Designing an antibody Fv against a Kazal-like domain-containing protein from Clupeocephala

Target: MRAALVLLCLAVLYSADAEDKSRLYRRPACGDMTVTQACPLNYSPVCGNDGTTYPNECALCVHRLETNADILIVKEGRC

Starting design, numbered sequentially along each chain: VH: QVQLVQSGAEVRKPGASVTVSCKTSGYNFDPLYLVWVRQAPGQGLEWMGVIYPDTGHSYFAQKFKGRVTLTRDTSTSTVFMELSSLRSDDTAIYYCARLVQIYERGKIRMLIDFWGQGTLVTVSS VL: DIVMTQSPLSLPVTPGEAASISCRSSQSAPPSNLPTHDDWYLQKPGQSPQLLIYLGSKRATGVPHRFSGSGSGTEFTLKISRVEAEDVGVYYCMQAFFLITFGQGTKVEIK

The predicted pose of the binder on its target:
């Protein structure tokens, strides 16, 4: 009886966490950036929801501006 | 030991294209950056572009946008620089060089630690 | 683009004298992450450039202690306490935070 209730609570908590994480796309911090602005060269990769690994968030922002695509960050690091 | 070995000298006519290769050894190719720098006779160093071998992304100095293409072949640890629509003032020694990211007291810094031997490209009628 | 401006562009020296080379960047790094720093390169006659000073003040492997770097913000200096004949060549400052730019070079030669 308690074991079944604990398992149910864990399943509910796990499902909520998984759902929150799977829906949590981060909007890149592009600010008032223009297409002509240079990016720093640091390698701090991010994974876009377009399936592309960008070398840093600034590179993703430039690509968003160049293509007019609303690319979000799925996770930090490589895809 | 780290080595960057470039392809040999090239002669081209105006309007042609040239490709210079840079073969790397003695380190892991993918996590490091390669830059291209040229030096016209009697002139200073001029950065042309950088490639991230991991992602294949490249950035270029404004002067060279549209004329320079950087590519890589990870299976041979080689980067290629192609310069198109050549002009006589593109005559220069072209260097590849290794750009590294280091951490010092939590701060990220970038520096060039090794240079290729240079490749003379001559553009003349 | 960040412009790196070196002074002087030509520096004839007598062996044993001190030498000083200045480099000024047109802007500092963005305030949110990295300060602008310079690196110094020496290109001896007929050779590829070689790293001399990095992180503004650290000597690369094998660089003699007569070389020192300093500076902050937009102003940077390379000093050679006693110039030797082997120090002739062209000295470049460089930044690699916003793309990469080199100074114009300072030619050091023996008088």
């Amino acid at each position: 009886m308690r074991a079944a209730l604990v398992l149910l609570c864990l399943a509910v908590l796990y499902s909520a966490d998984a759902e929150d994480k799977s829906r949590l796309y981060r909007r890149p911090a592009c600010g008032d950036m223009t297409v002509t602005q240079a990016c720093p060269l640091n390698y701090s990769p991010v994974c876009g929801n377009d399936g592309t690994t960008y070398p840093n968030e600034c590179a993703l922002c430039v690509h968003r501006l160049e293509t007019n695509a609303d690319i979000l960050i799925v996770k930090e690091g490589r895809c | 030991q780290v080595q960057l070995v470039q392809s040999g000298a090239e002669v081209r006519k105006p309007g042609a294209s040239v490709t210079v290769s840079c073969k790397t050894s003695g380190y892991n190719f993918d996590p490091l950056y390669l830059v291209w720098v040229r030096q016209a006779p009697g002139q200073g160093l001029e950065w042309m572009g950088v490639i991230y071998p991991d992602t294949g992304h490249s950035y270029f100095a404004q002067k060279f946008k549209g004329r320079v293409t950087l590519t890589r072949d990870t299976s041979t640890s080689t980067v290629f620089m192609e310069l198109s629509s050549l002009r006589s003032d593109d005559t220069a020694i072209y260097y590849c060089a290794r750009l590294v990211q280091i951490y010092e007291r939590g701060k990220i810094r970038m520096l060039i630690d090794f240079w290729g031997q240079g490749t003379l490209v001559t553009v003349s009628s | 683009d960040i412009v790196m401006t070196q002074s002087p562009l030509s520096l004839p020296v007598t062996p044993g004298e001190a030498a000083s080379i200045s480099c000024r960047s047109s802007q500092s790094a963005p305030p949110s992450n990295l300060p602008t720093h310079d690196d110094w390169y020496l290109q001896k006659p007929g050779q590829s450039p070689q790293l001399l000073i990095y992180l503004g003040s650290k000597r690369a492997t094998g660089v003699p202690h007569r070389f020192s770097g300093s500076g902050s913000g937009t102003e940077f200096t390379l000093k050679i306490s006693r110039v030797e004949a082997e120090d002739v060549g062209v000295y470049y400052c460089m930044q690699a935070f916003f793309l990469i730019t080199f100074g114009q070079g300072t030619k050091v030669e023996i008088k």

All structures and binding effects described here are computational predictions, not measurements.

Design 1. The predicted outcome for F to L at light-chain position 97, compared with the starting design, is a wash. In CDR-L3, F97 packs against target P40 and forms a backbone hydrogen bond with target L41, whereas leucine only grazes them. These contacts appear dispensable, and F97 stays.

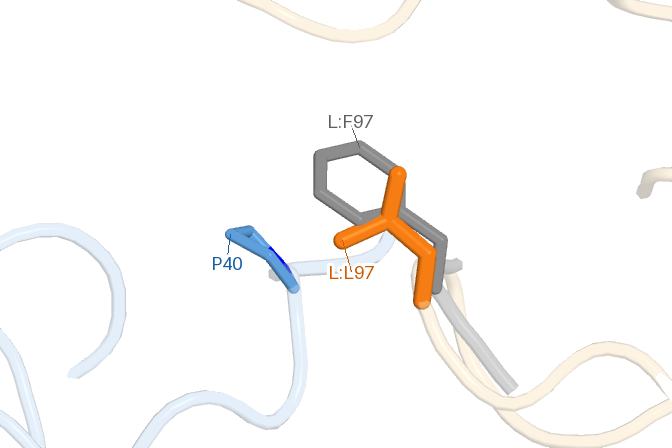
F to L at light-chain position 97 near target P40, with the old side chain gray, the new one orange and the target blue. Dashes in these pictures mark polar contacts in a single prediction; some don't hold up in repeat predictions, and the text doesn't count them.

Design 2. The variant with V to Y at heavy-chain position 50 and L to F at heavy-chain position 99 is expected to bind more weakly than the running best. Both original residues lightly touch target L41, and the variant has no reliable pose. Two aromatic rings may overcrowd this space; neither is kept.

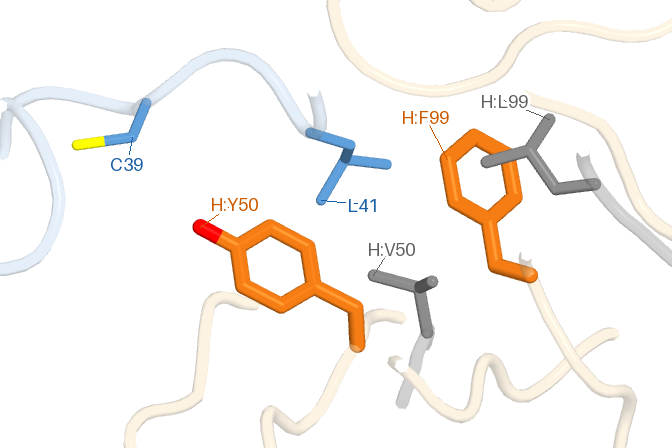
V to Y at heavy-chain position 50 and L to F at 99, near target C39 and L41.

Design 3. Per the model, binding after D to T at heavy-chain position 54 moves downward. In CDR-H2, D54 hydrogen-bonds to target Y43 and forms a salt bridge with target R78. Threonine lacks the charge, which may explain why no dependable pose emerges. D54 stays.

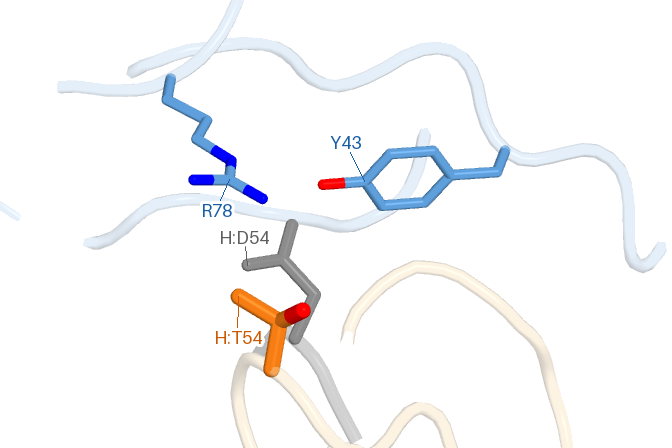
D to T at heavy-chain position 54, overlaid on the earlier pose near target Y43 and R78.

Design 4. Built with Y to R at heavy-chain position 52 and D to G at heavy-chain position 54, this variant is the weaker predicted binder. Y52 hydrogen-bonds to the target L41 backbone and rests against target Y43 and P55. The variant, whose pose is uncertain, gives up both this ring and the acid facing target R78. Either loss could be responsible, and both replacements are dropped.

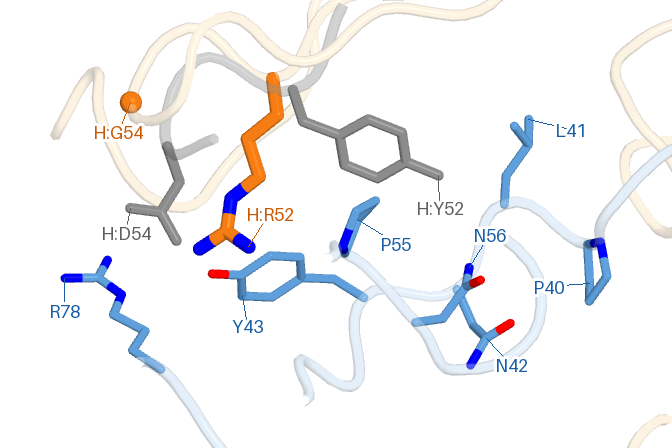
Y to R at heavy-chain position 52 and D to G at 54, overlaid on the earlier pose near target L41, Y43, P55 and R78.

Design 5. Our model suggests that F to L at light-chain position 97, with L to P at light-chain position 99, hinders recognition of the target. L99 originally packs against target A38, and the variant cannot be placed with confidence. Since L97 alone is tolerated, suspicion falls on proline, which may distort CDR-L3. The pair is discarded.

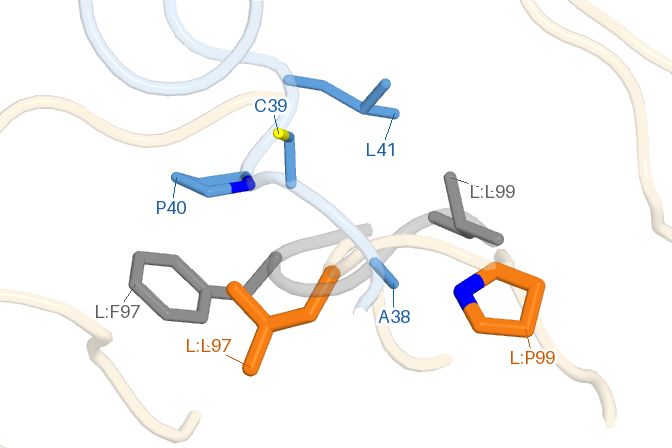
F to L at light-chain position 97 and L to P at 99, overlaid on the earlier pose near target A38 through L41.

Design 6. The modelled interface after R to E at heavy-chain position 109 and F to L at light-chain position 98 is plausibly more stable. F98 contacts target P40, while leucine reaches both A38 and P40. Light-chain L34 also gains packing against target P40 and N42. Position 109 makes no persistent contact either way, but the two effects cannot be separated. This becomes the running best.

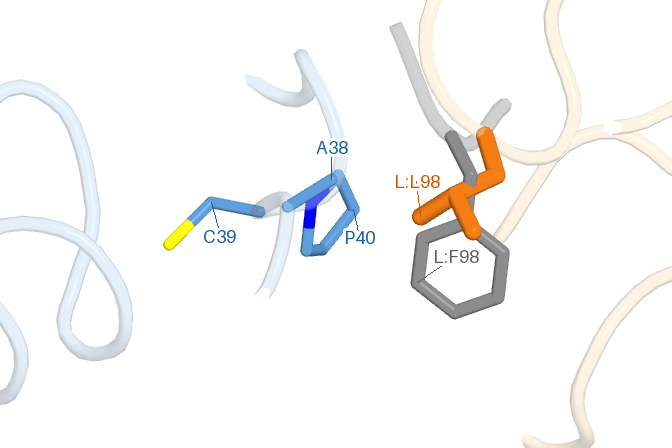
F to L at light-chain position 98, near target A38, C39 and P40.

Design 7. The predicted outcome for T to I at heavy-chain position 55 with L to G at light-chain position 99 is a gain. Isoleucine keeps threonine's contacts with target T53 and P55 and adds R78. Glycine trades packing against target A38 and L41 for a backbone hydrogen bond with target C39, perhaps by letting the loop approach more closely.

Elsewhere, heavy-chain W47 meets target L41, and heavy-chain Y59 hydrogen-bonds to the target backbone at Q37 and C39. Heavy-chain P31 and Q101 lose their packing against target Y43. Both replacements are carried forward and share the credit.

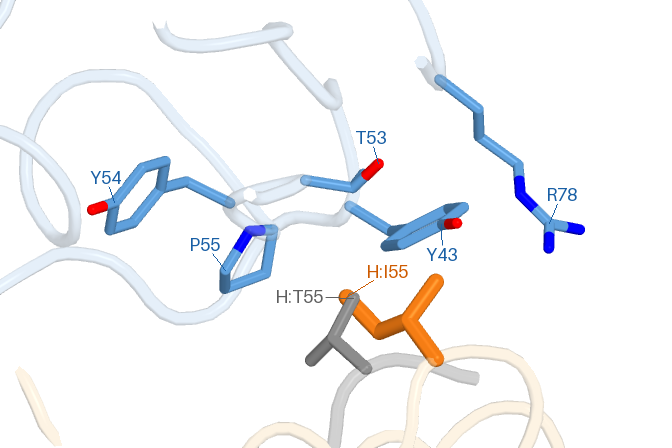
T to I at heavy-chain position 55, near target Y43, T53, P55 and R78.

Design 8. The variant with L to K at light-chain position 34 and L to A at light-chain position 98 is expected to bind on par with the running best. Lysine loses the contact with target P40, and alanine retains target A38 but not C39 or P40. This packing seems to matter little, though neither replacement is adopted.

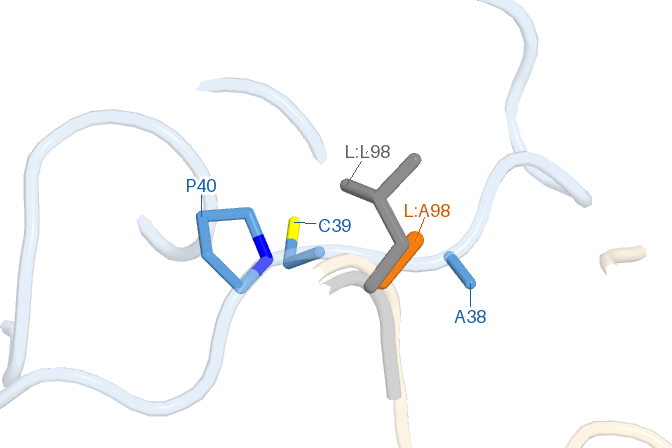
L to A at light-chain position 98, near target A38, C39 and P40.

Design 9. Per the model, binding after H to Y at heavy-chain position 57 moves upward. Histidine touches only target P55, whereas tyrosine spans target Y54, P55 and A59. The larger ring probably buries more of this largely nonpolar patch between strand and helix. Y57 joins the running best.

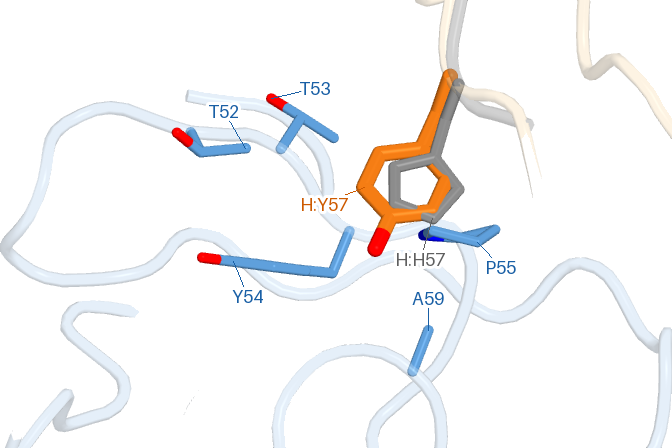
H to Y at heavy-chain position 57, near target Y54, P55 and A59.

Design 10. Built with Y to F at heavy-chain position 52, this variant is the weaker predicted binder. Phenylalanine still lies against target Y43 and P55 but loses both the packing and the backbone hydrogen bond at target L41. Heavy-chain W47 also leaves that leucine, and heavy-chain Y59 shifts its hydrogen bond from target C39 to P40. The hydroxyl appears to anchor the target loop, and Y52 stays.

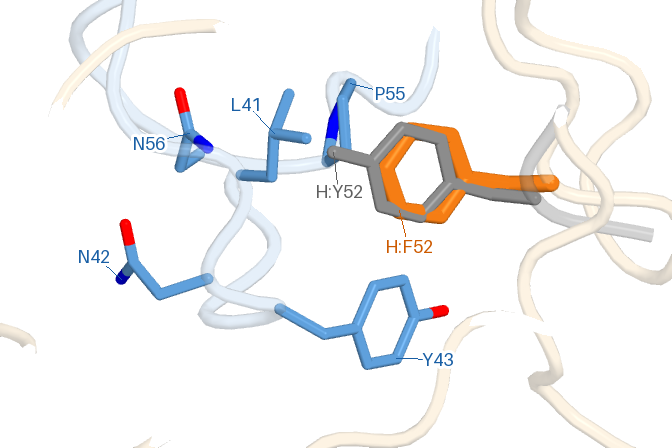
Y to F at heavy-chain position 52, near target L41, Y43 and P55.

Design 11. Our model suggests that D to P at heavy-chain position 54 severely hinders recognition. Proline loses the hydrogen bond to target Y43 and the salt bridge with target R78. The pose shifts, and heavy-chain Y52 loses its hydrogen bond to target L41. Heavy-chain D30 pairs with R78 instead, evidently without compensating. Proline's rigidity may compound the loss of the acid, and D54 stays.

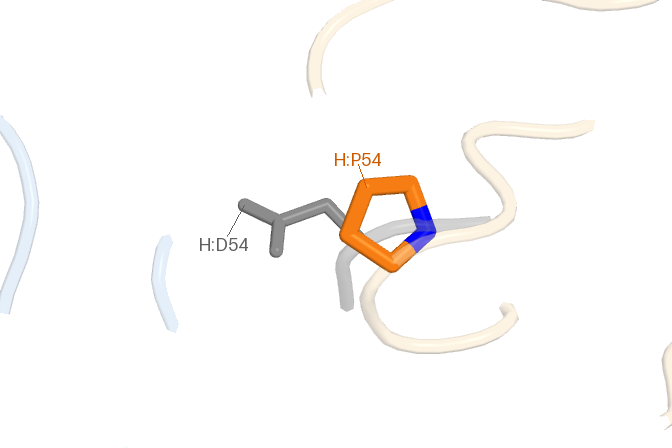
D to P at heavy-chain position 54, with the old binder overlaid on the new pose and no target residue close enough to draw.

Design 12. The modelled interface after Y to H at heavy-chain position 52 is plausibly less stable. Histidine keeps only the contact with target Y43, apparently too short to reach the target L41 backbone. Heavy-chain Y33 picks up a hydrogen bond to that backbone, but heavy-chain D54 loses its bond to target Y43. Y52 is retained.

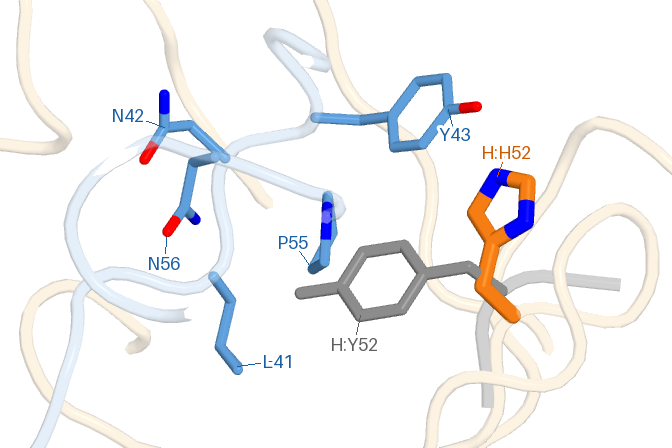
Y to H at heavy-chain position 52, near target L41, Y43 and P55.

Design 13. The predicted outcome for L to H at heavy-chain position 32 is a gain over the running best. Neither residue at this CDR-H1 position holds a lasting contact with the target, so contacts do not explain the result. H32 is carried forward.

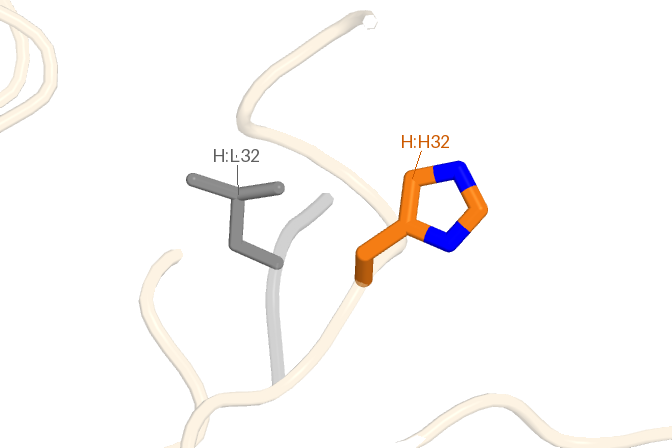
L to H at heavy-chain position 32, with no target residue close enough to draw.

Design 14. The variant with M to P at heavy-chain position 110 and I to V at heavy-chain position 112 is expected to bind more weakly. Proline keeps methionine's contacts with target L41 and N42, and position 112 has none before or after. Heavy-chain L99 loses its packing against target L41, while heavy-chain Q101 gains a hydrogen bond to that residue's backbone. CDR-H3 may fit less well, and neither replacement is kept.

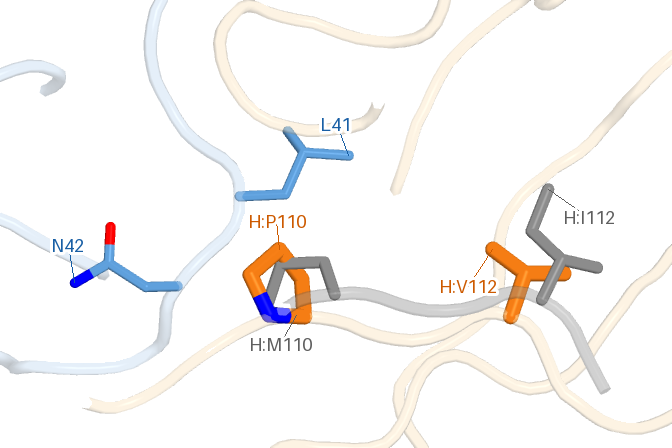
M to P at heavy-chain position 110 and I to V at 112, near target L41 and N42.

Design 15. Per the model, binding after M to P alone at heavy-chain position 110 moves downward. Proline touches target L41 but no longer N42, and heavy-chain Q101 again bonds to the L41 backbone. Proline thus suffices for a loss, perhaps because a flexible methionine molds to the target loop better than a rigid ring. M110 stays.

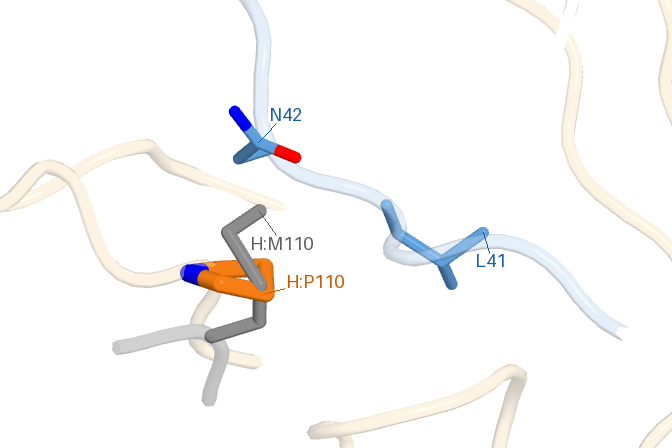
M to P at heavy-chain position 110, near target L41 and N42.

Design 16. Built with Y to F at heavy-chain position 52, now alongside H32, this variant is the weaker predicted binder. The ring keeps target Y43 and P55, but the hydrogen bond to the target L41 backbone disappears, and heavy-chain I55 loses contact with Y43. This again points to the hydroxyl, and Y52 stays.

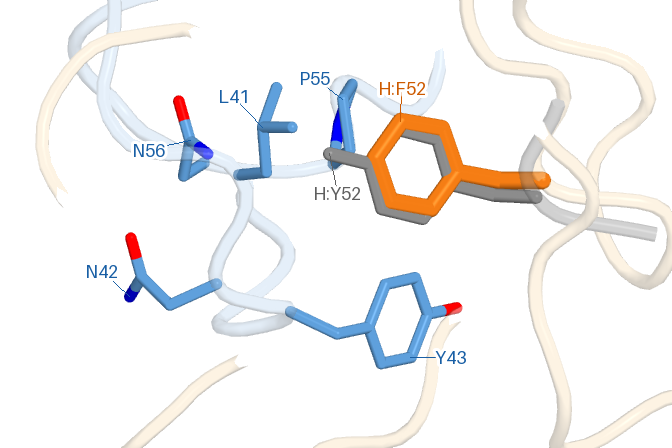
Y to F at heavy-chain position 52, beside target L41, Y43 and P55.

Design 17. Our model suggests that Y to A at heavy-chain position 33 leaves recognition about unchanged. Alanine gives up the packing against target Y43. Heavy-chain Y52, D54 and I55 gain contacts with target L41, R78 and Y54, respectively, which may offset the loss. The running best keeps Y33.

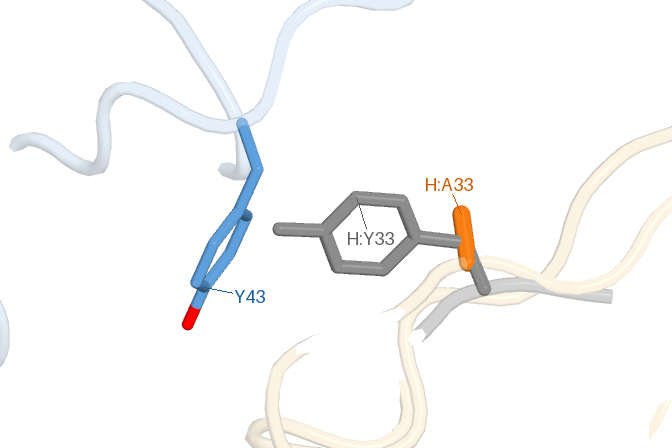
Y to A at heavy-chain position 33, near target Y43.

Design 18. The modelled interface after M to P at heavy-chain position 110 and P to K at light-chain position 31 is plausibly less stable. Position 110 again loses target N42, and heavy-chain I55 loses target Y43. Light-chain position 31 has no steady contact with either side chain. The result resembles that of P110 alone, and both replacements are dropped.

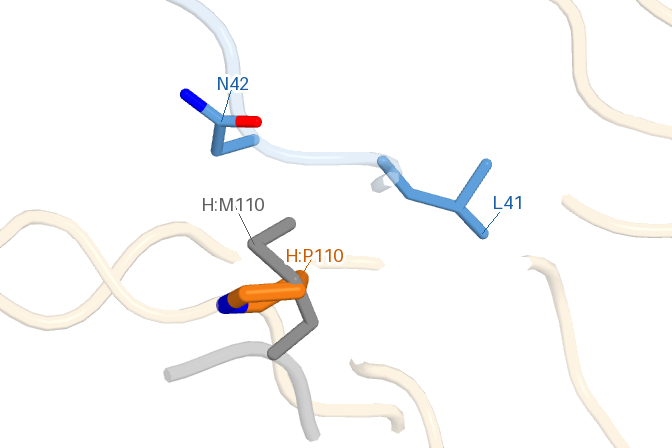
M to P at heavy-chain position 110, beside target L41 and N42.

The overall best is design 13, which has a confidently modelled interface and is predicted to bind far better than the start. It carries heavy-chain H32, I55, Y57 and E109 and light-chain L98 and G99.

Final design: VH: QVQLVQSGAEVRKPGASVTVSCKTSGYNFDPHYLVWVRQAPGQGLEWMGVIYPDIGYSYFAQKFKGRVTLTRDTSTSTVFMELSSLRSDDTAIYYCARLVQIYERGKIEMLIDFWGQGTLVTVSS VL: DIVMTQSPLSLPVTPGEAASISCRSSQSAPPSNLPTHDDWYLQKPGQSPQLLIYLGSKRATGVPHRFSGSGSGTEFTLKISRVEAEDVGVYYCMQAFLGITFGQGTKVEIK

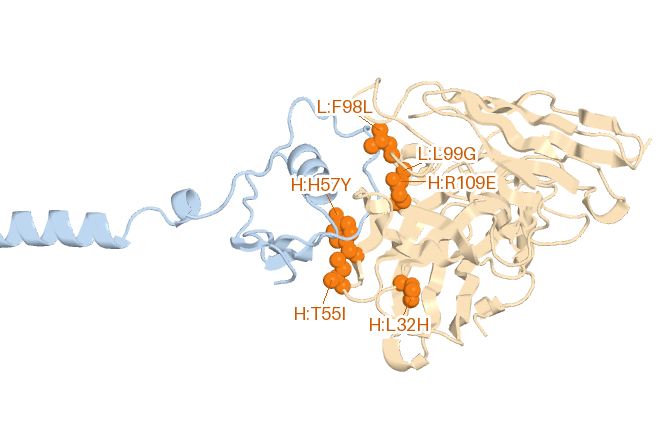
The final complex, with the target pale blue, the binder pale orange and the side chains that differ from the start as orange spheres.

The predictions favor a binder that surrounds the target loop from C39 to Y43 and bonds to its exposed backbone. Target L41 sits among the nonpolar side chains of heavy-chain W47, Y59, L99 and M110 and light-chain I100. Backbone hydrogen bonds run from heavy-chain Y52 to target L41, from heavy-chain Q101 to target Y43, and from heavy-chain Y59 and light-chain G99 to target C39.

On the heavy chain, the predictions favor tyrosine at 52, aspartate at 54 facing target Y43 and R78, a large aromatic ring at 57 over target P55, and flexible methionine at 110. Histidine at 32 helps for reasons the contacts do not reveal. Isoleucine at heavy-chain 55 and glycine at light-chain 99 are supported as a pair, as are glutamate at heavy-chain 109 and leucine at light-chain 98. Heavy-chain 33 and light-chain 34, 97 and 98 tolerate the replacements tried.

The predictions argue against losing the hydroxyl at heavy-chain 52 or the acid at 54, and against enlarging heavy-chain 50 and 99 together. They also disfavor proline at heavy-chain 54 and 110, and probably at light-chain 99.